Reading the interface of a minibinder for a GyrI-like protein

The target is a GyrI-like domain-containing protein from Paenibacillus, possibly a single domain of it. Its site is mostly helical, bordered by loops and a strand. All structures here are computed, and every verdict on binding comes from calculation rather than experiment.

Target sequence: MNYRIETKESFQVFGIERVFQTSGDGDGPTTPGGLWQQCHANGEVERLATNAGELPVYLSKDLYKVHAVCSYRKTEKDTFPYMLCSFKSDSSKTEGYSEITIPSHTWAIFPSELFTWDQFNDSIESLYHRFYSEWLPTAGYEQVDGMEFEVYGGRDGLNYVELWFAVRKTS

Starting binder, 73 residues: MFLSEQAVEILSSGDDEGLEEFKKLLKEYIESDDYEGEQLFTAMNAAYAAYQEHNPDVTMKTFFAKIEEYLDD

In silico complex, binder last:
Amino acid sequence: MNYRIETKESFQVFGIERVFQTSGDGDGPTTPGGLWQQCHANGEVERLATNAGELPVYLSKDLYKVHAVCSYRKTEKDTFPYMLCSFKSDSSKTEGYSEITIPSHTWAIFPSELFTWDQFNDSIESLYHRFYSEWLPTAGYEQVDGMEFEVYGGRDGLNYVELWFAVRKTS
Amino acid sequence: MFLSEQAVEILSSGDDEGLEEFKKLLKEYIESDDYEGEQLFTAMNAAYAAYQEHNPDVTMKTFFAKIEEYLDD
Repeated sequence: MNYRIETKESFQVFGIERVFQTSGDGDGPTTPGGLWQQCHANGEVERLATNAGELPVYLSKDLYKVHAVCSYRKTEKDTFPYMLCSFKSDSSKTEGYSEITIPSHTWAIFPSELFTWDQFNDSIESLYHRFYSEWLPTAGYEQVDGMEFEVYGGRDGLNYVELWFAVRKTS
Repeated sequence: MFLSEQAVEILSSGDDEGLEEFKKLLKEYIESDDYEGEQLFTAMNAAYAAYQEHNPDVTMKTFFAKIEEYLDD
């Protein structure tokens, strides 16, 4: 099972935030997938990527500019916050976006293999299955607030995704 | 004009002519030596979003497979 554990210092992200229903399975704009689709179609993803500027030096240069984070703050019962986000650097232009600080955490990081476009959804779903169904039940860790990132990158003309889950040991 | 903006413009009609034009745009982009993976990634997702609006039964997997087959040529 390919994964790594990393403790990361606090960092900032900024972007487009929405609050979704935990049990709201509606299609389109009422889901995180719907937010991505809307923002792709209306140019907001490209605009955010442009405003992100250069990646922070502590990140892999293979990473793309636009990612997602959820459950980074408390919201009303049966809801969760979700942000299409970029990592903030000195060159970022953050005016007009939501901006948050991610506290220092230990992260369980699950990278995909490099994938072709038709494998996009299967690659992501495989990582969720590996974390929730295979790793977490026996790992000796628990999730912190359910906070997670979807982090996208590319190498060798192909794409990959990493899921970052905030965790701590259960000792 | 960003590649993703061109993708949306071309595929907003949702027809086969738009799809063929998009495939040609992508091939030209990939062969241009100015190729950036992130711009392609963003353009592919934008293309799907625009195309699906008029083709609600198309899945992301099916759309990308069709486009990717062309790009592998």

The binder's third helix initially lies against the target's Gln37, His40, Tyr64 and Trp117. Its fourth helix meets Trp117, Asp118, Phe120 and Asp122, and its N-terminus reaches Glu46. Each round changes the best binder so far, called the parent sequence.

Problem: Binder Glu38 packs against the target's Tyr64 and Lys65 and hydrogen-bonds to the Lys65 backbone. Is E38F expected to be affinity-enhancing or affinity-reducing?

Solution: Expected to be enhancing, so E38F enters the parent sequence. The ring gives up the hydrogen bond but adds the target's Ala49 and Val66 to its neighbours, probably burying more nonpolar surface.

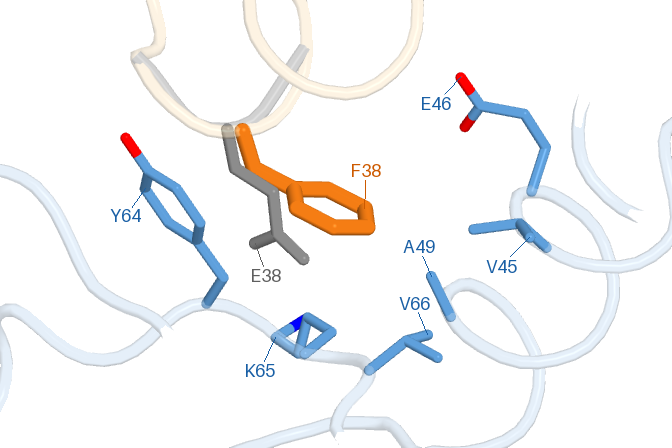
E38F beside target Ala49, Tyr64, Lys65 and Val66, with the old side chain gray, the new one orange and target residues blue. Here and below, any dashes link polar atoms that lie close in one sampled model; a bond that most other predictions lack is treated as absent in the text.

Problem: Binder Phe38 sits in that patch, while binder Phe64 rests on the target's Trp117 and Phe120. Would F38E/F64G be a gain or a loss for binding?

Solution: A predicted gain, and both changes are kept. Glu38 recovers its hydrogen bond, Gly64 makes little contact, and binder Asn45 now hydrogen-bonds to the target's His40 and Trp117. This design outranks the start yet differs from it only by F64G, so removing the ring may let the helices settle better around Trp117.

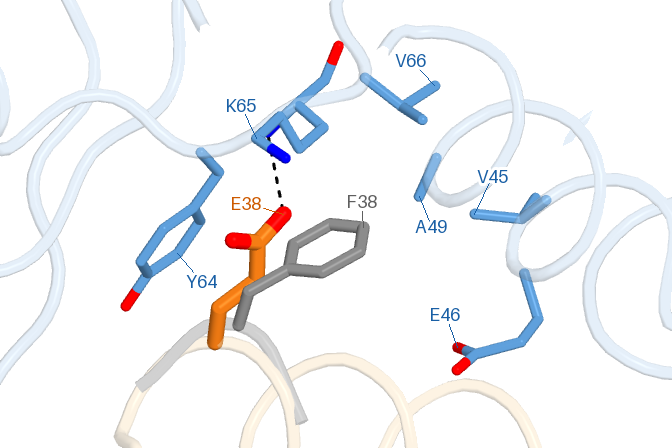
F38E near target Ala49, Tyr64, Lys65 and Val66.

Problem: Binder Gly37 grazes the target's Tyr64, and binder Met60 packs on Trp117 and Phe120. What verdict would you give G37R/M60Q?

Solution: Unfavourable; predicted binding goes down, and the parent sequence stands. Arg37 packs on the target's Tyr64 and Gly157 and hydrogen-bonds to the Gly157 backbone. Gln60 bonds to target Asn121 but leaves Phe120. Either change could be responsible.

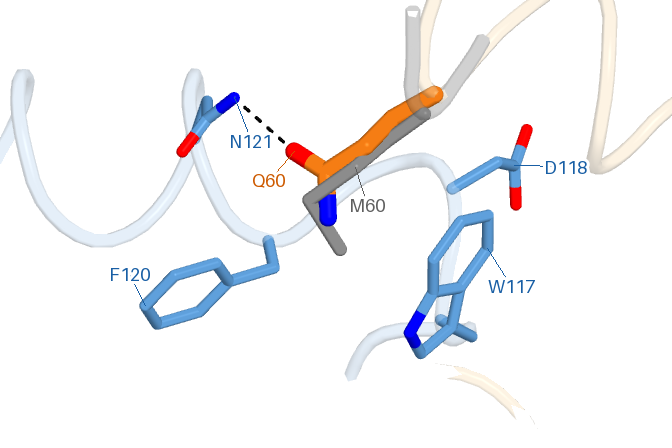
M60Q among target Trp117, Asp118, Phe120 and Asn121.

Problem: Binder Phe41 lies against the target's Tyr64, Trp117 and Asn159. Is the F41Y variant a weaker or stronger partner?

Solution: Apparently neither, in the prediction, so Phe41 stays. Tyrosine keeps the same neighbours, suggesting that the ring does the work and the hydroxyl adds little.

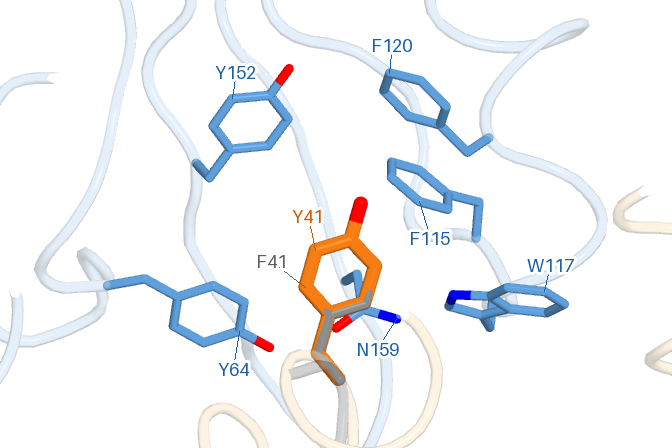
F41Y with target Tyr64, Trp117 and Asn159.

Problem: Binder Gly37 only brushes the target's Tyr64. Tighter or looser binding after G37R alone?

Solution: Much looser, as modelled, and the change is dropped. Arginine again bonds to the target's Gly157 backbone, but the binder shifts, parting its Asn45 from target His40 and its Phe2 from target Glu46. One new bond seems poor compensation for that rearrangement.

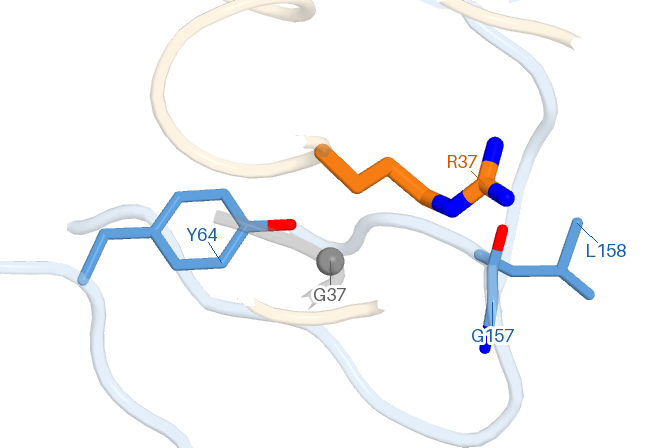
G37R near target Tyr64, Gly157 and Leu158.

Problem: Binder Phe2 packs on the target's Glu46, and binder Lys61 forms a salt bridge with Asp122. Is F2H/K61F expected to raise or lower affinity?

Solution: Expected to lower it greatly, so neither change is kept. The variant has no reliably predicted placement on the target. Losing the salt bridge is a plausible cause, though F2H may contribute.

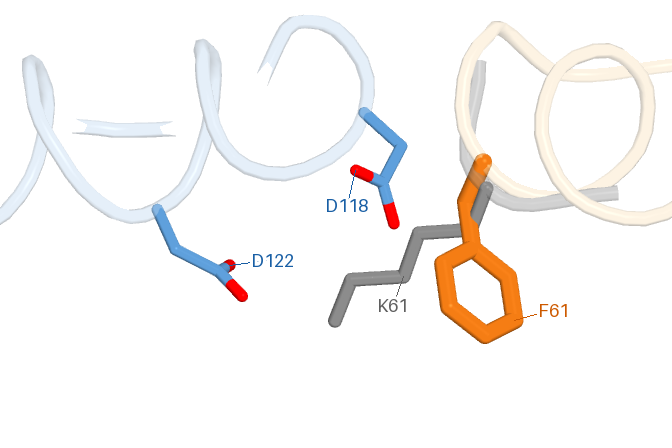
K61F laid onto the earlier design's pose, with target Asp118 and Asp122.

Problem: Binder Ala47, in the third helix, has no consistent contact with the target. Would A47G be a gain or a loss?

Solution: Neither one, by the calculation, and alanine remains. Glycine is equally out of contact, and its usual cost to helix stability is not evident here.

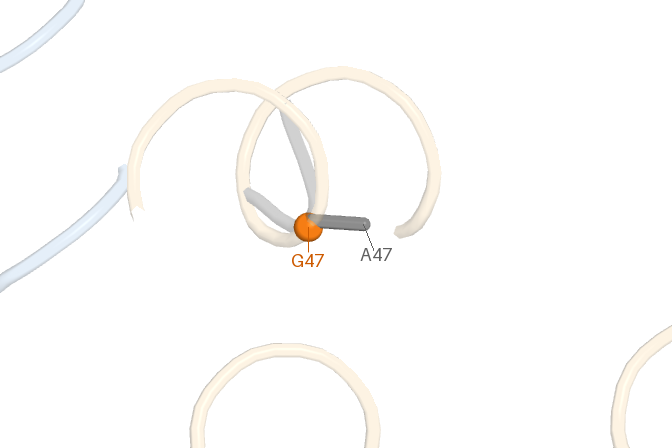
A47G, with no target residue close enough to be drawn.

Problem: Binder Lys61 pairs with the target's Asp122, and binder Phe63 packs on Trp117. What is your verdict on K61Y/F63N?

Solution: Strongly unfavourable; computed binding falls, and the parent sequence is unchanged. Again no dependable pose emerges. Both variants lacking Lys61 fare this way, which points to its positive charge, but this one also removes a ring from beside target Trp117.

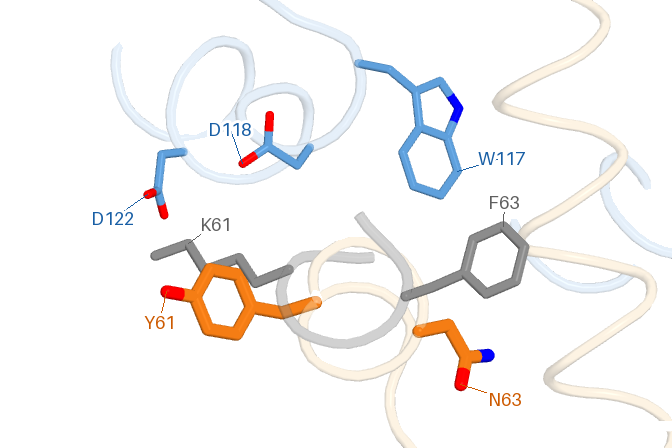
K61Y/F63N laid onto the earlier design's pose, with target Trp117, Asp118 and Asp122.

Problem: Binder Asn45 hydrogen-bonds to the target's His40 and Trp117. Does N45W make a weaker or stronger partner?

Solution: Neither, the prediction suggests, so it is not adopted. Tryptophan packs on the target's His40, Trp117 and Phe120, and this broader contact may simply offset the lost hydrogen bonds.

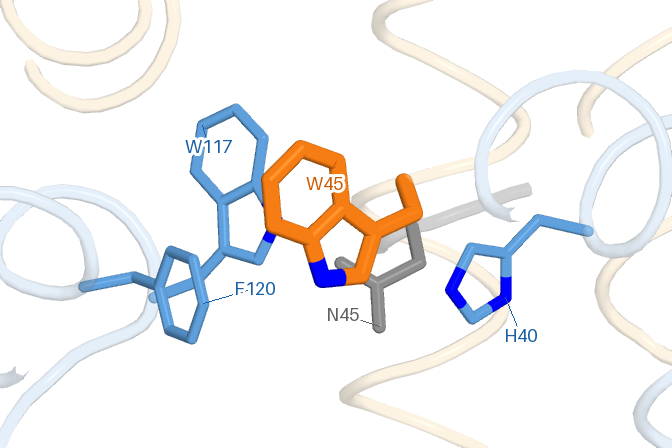
N45W against target His40, Trp117 and Phe120.

Problem: Binder Ala49 touches the target's Gln37 and Ala41. Tighter or looser after A49L?

Solution: Neither, really, as modelled; Ala49 stays. Leucine keeps only target Gln37. The binder's N-terminus gains contacts while others fade, including its Gln52 hydrogen bond to Gln37, so the effects perhaps cancel.

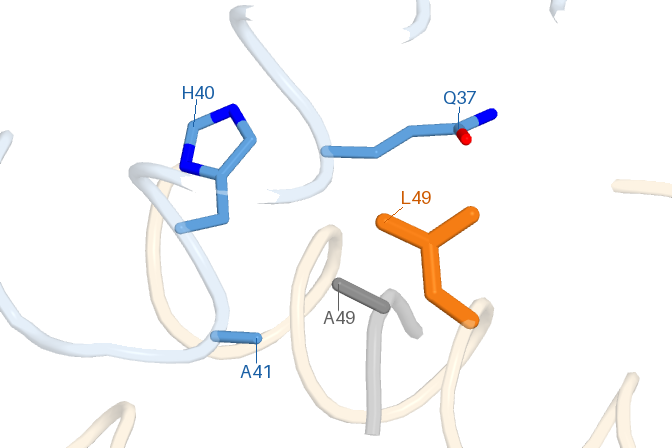
A49L near target Gln37, His40 and Ala41.

Problem: Binder Thr42 skims the target's His40 and Glu46, while binder Asn45 bonds to His40 and Trp117. Is T42S/N45W expected to enhance or reduce affinity?

Solution: Expected to enhance it, and both changes join the parent sequence. Ser42 hydrogen-bonds to the target's His40, and Trp45 spans Gln37, His40, Trp117 and Phe120. Binder Leu3 and Ser4 also gain bonds to target Glu46 and the His40 backbone, respectively. Since N45W alone is neutral, serine seems to matter, perhaps by restoring a polar partner for His40. T42S is never tested alone.

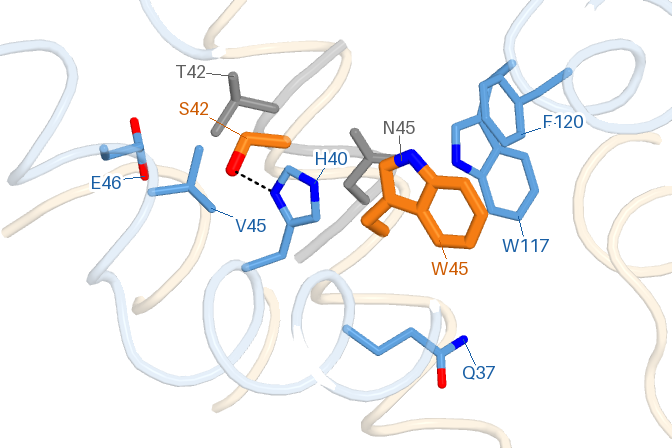
T42S/N45W with target Gln37, His40, Glu46, Trp117 and Phe120.

Problem: Binder Gln52 now makes only glancing contact with the target's Gln37. Would Q52K bring a gain or a loss?

Solution: Neither is predicted, and Gln52 is retained. Lysine approaches the target's Asp27 but forms no salt bridge, probably being too peripheral to matter.

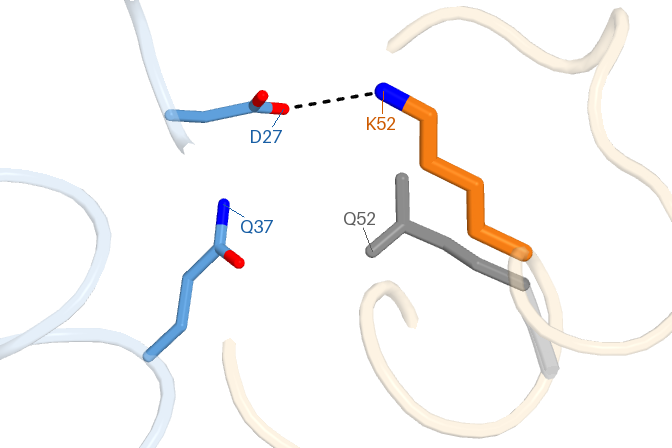
Q52K near target Asp27 and Gln37.

Problem: Binder Leu3 hydrogen-bonds through its backbone to the target's Glu46, and binder Gly64 hardly meets Trp117 and Asp118. How would you judge L3N/G64M?

Solution: Very unfavourable; predicted binding drops sharply, and both changes are discarded. Asn3 loses the bond, and binder Phe2 and Glu5 lose their packing. Met64 presses on target Asp118. A loosened N-terminus, renewed bulk at position 64, or both could explain it.

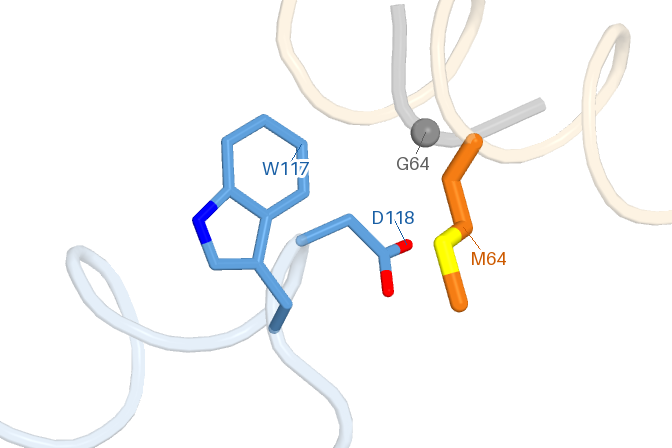
G64M beside target Trp117 and Asp118.

Problem: In the current parent sequence, Gly37 lies just within reach of the target's Tyr64 and Asn159. Is the G37R variant weaker or stronger here?

Solution: Apparently neither, by prediction, so glycine stays. Arginine packs on the target's Tyr64, Gly157 and Leu158 and bonds to the Gly157 backbone. The large penalty seen earlier is absent, perhaps because Ser42 and Trp45 steady the pose, yet the extra contacts bring no benefit.

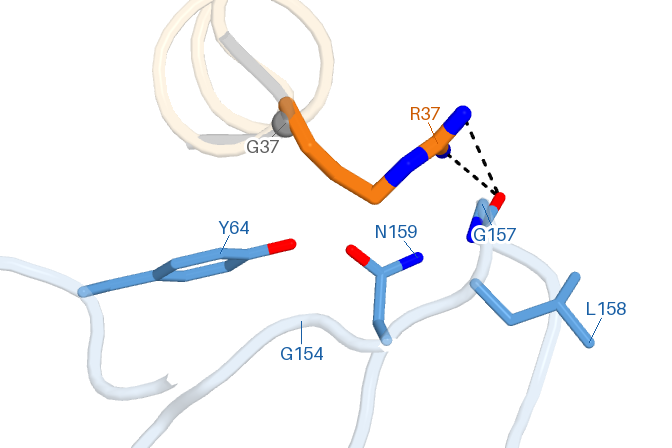
G37R with target Tyr64, Gly157, Leu158 and Asn159.

Problem: Binder Leu3 makes its backbone bond to the target's Glu46, which binder Gln39 only grazes. Tighter or looser after L3A/Q39S?

Solution: Looser, in the model, so the parent sequence holds. Ala3 loses the bond, Ser39 makes no lasting contact, and binder Phe2, Ser4 and Glu5 each lose an interaction. Both leucine replacements accompany a loosened N-terminus, suggesting that its side chain positions this segment, though neither is tested alone.

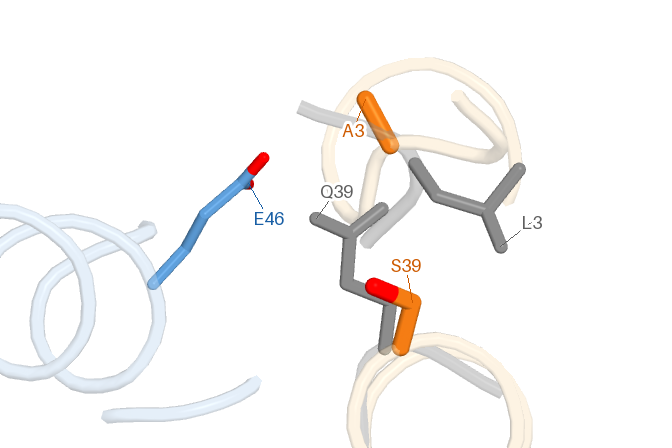
L3A/Q39S near target Glu46.

The best design comes from round 11 and carries T42S/N45W/F64G. It has a confidently modelled interface and is predicted to bind far better than the start.

Final binder: MFLSEQAVEILSSGDDEGLEEFKKLLKEYIESDDYEGEQLFSAMWAAYAAYQEHNPDVTMKTFGAKIEEYLDD

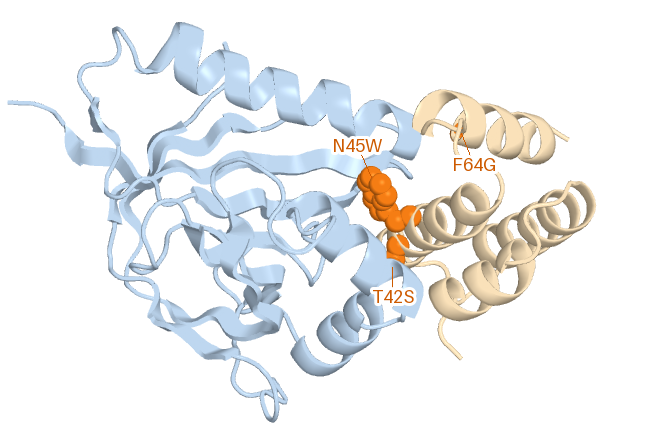
The final complex, with the target pale blue, the binder pale orange and side chains that differ from the start as orange spheres.

The predictions favour surrounding the target's Trp117 with nonpolar binder side chains: Phe or Tyr at 41, plus Met44, Trp45, Tyr48, Met60 and Phe63, with glycine at 64. They favour Ser42 alongside Trp45 at the target's His40, Lys61 opposite Asp122, and an intact Phe2, Leu3 and Ser4 segment at Glu46. Binder Glu38 suits the target's Lys65 and Val66 backbone, although phenylalanine there also improves on the start.

They argue against arginine at binder position 37, which is neutral at best. On the less certain evidence of paired changes, they also discourage aromatic replacements for Lys61, bulk at 64 and replacing Leu3. The changes tried at binder positions 47, 49 and 52 offer no predicted gain.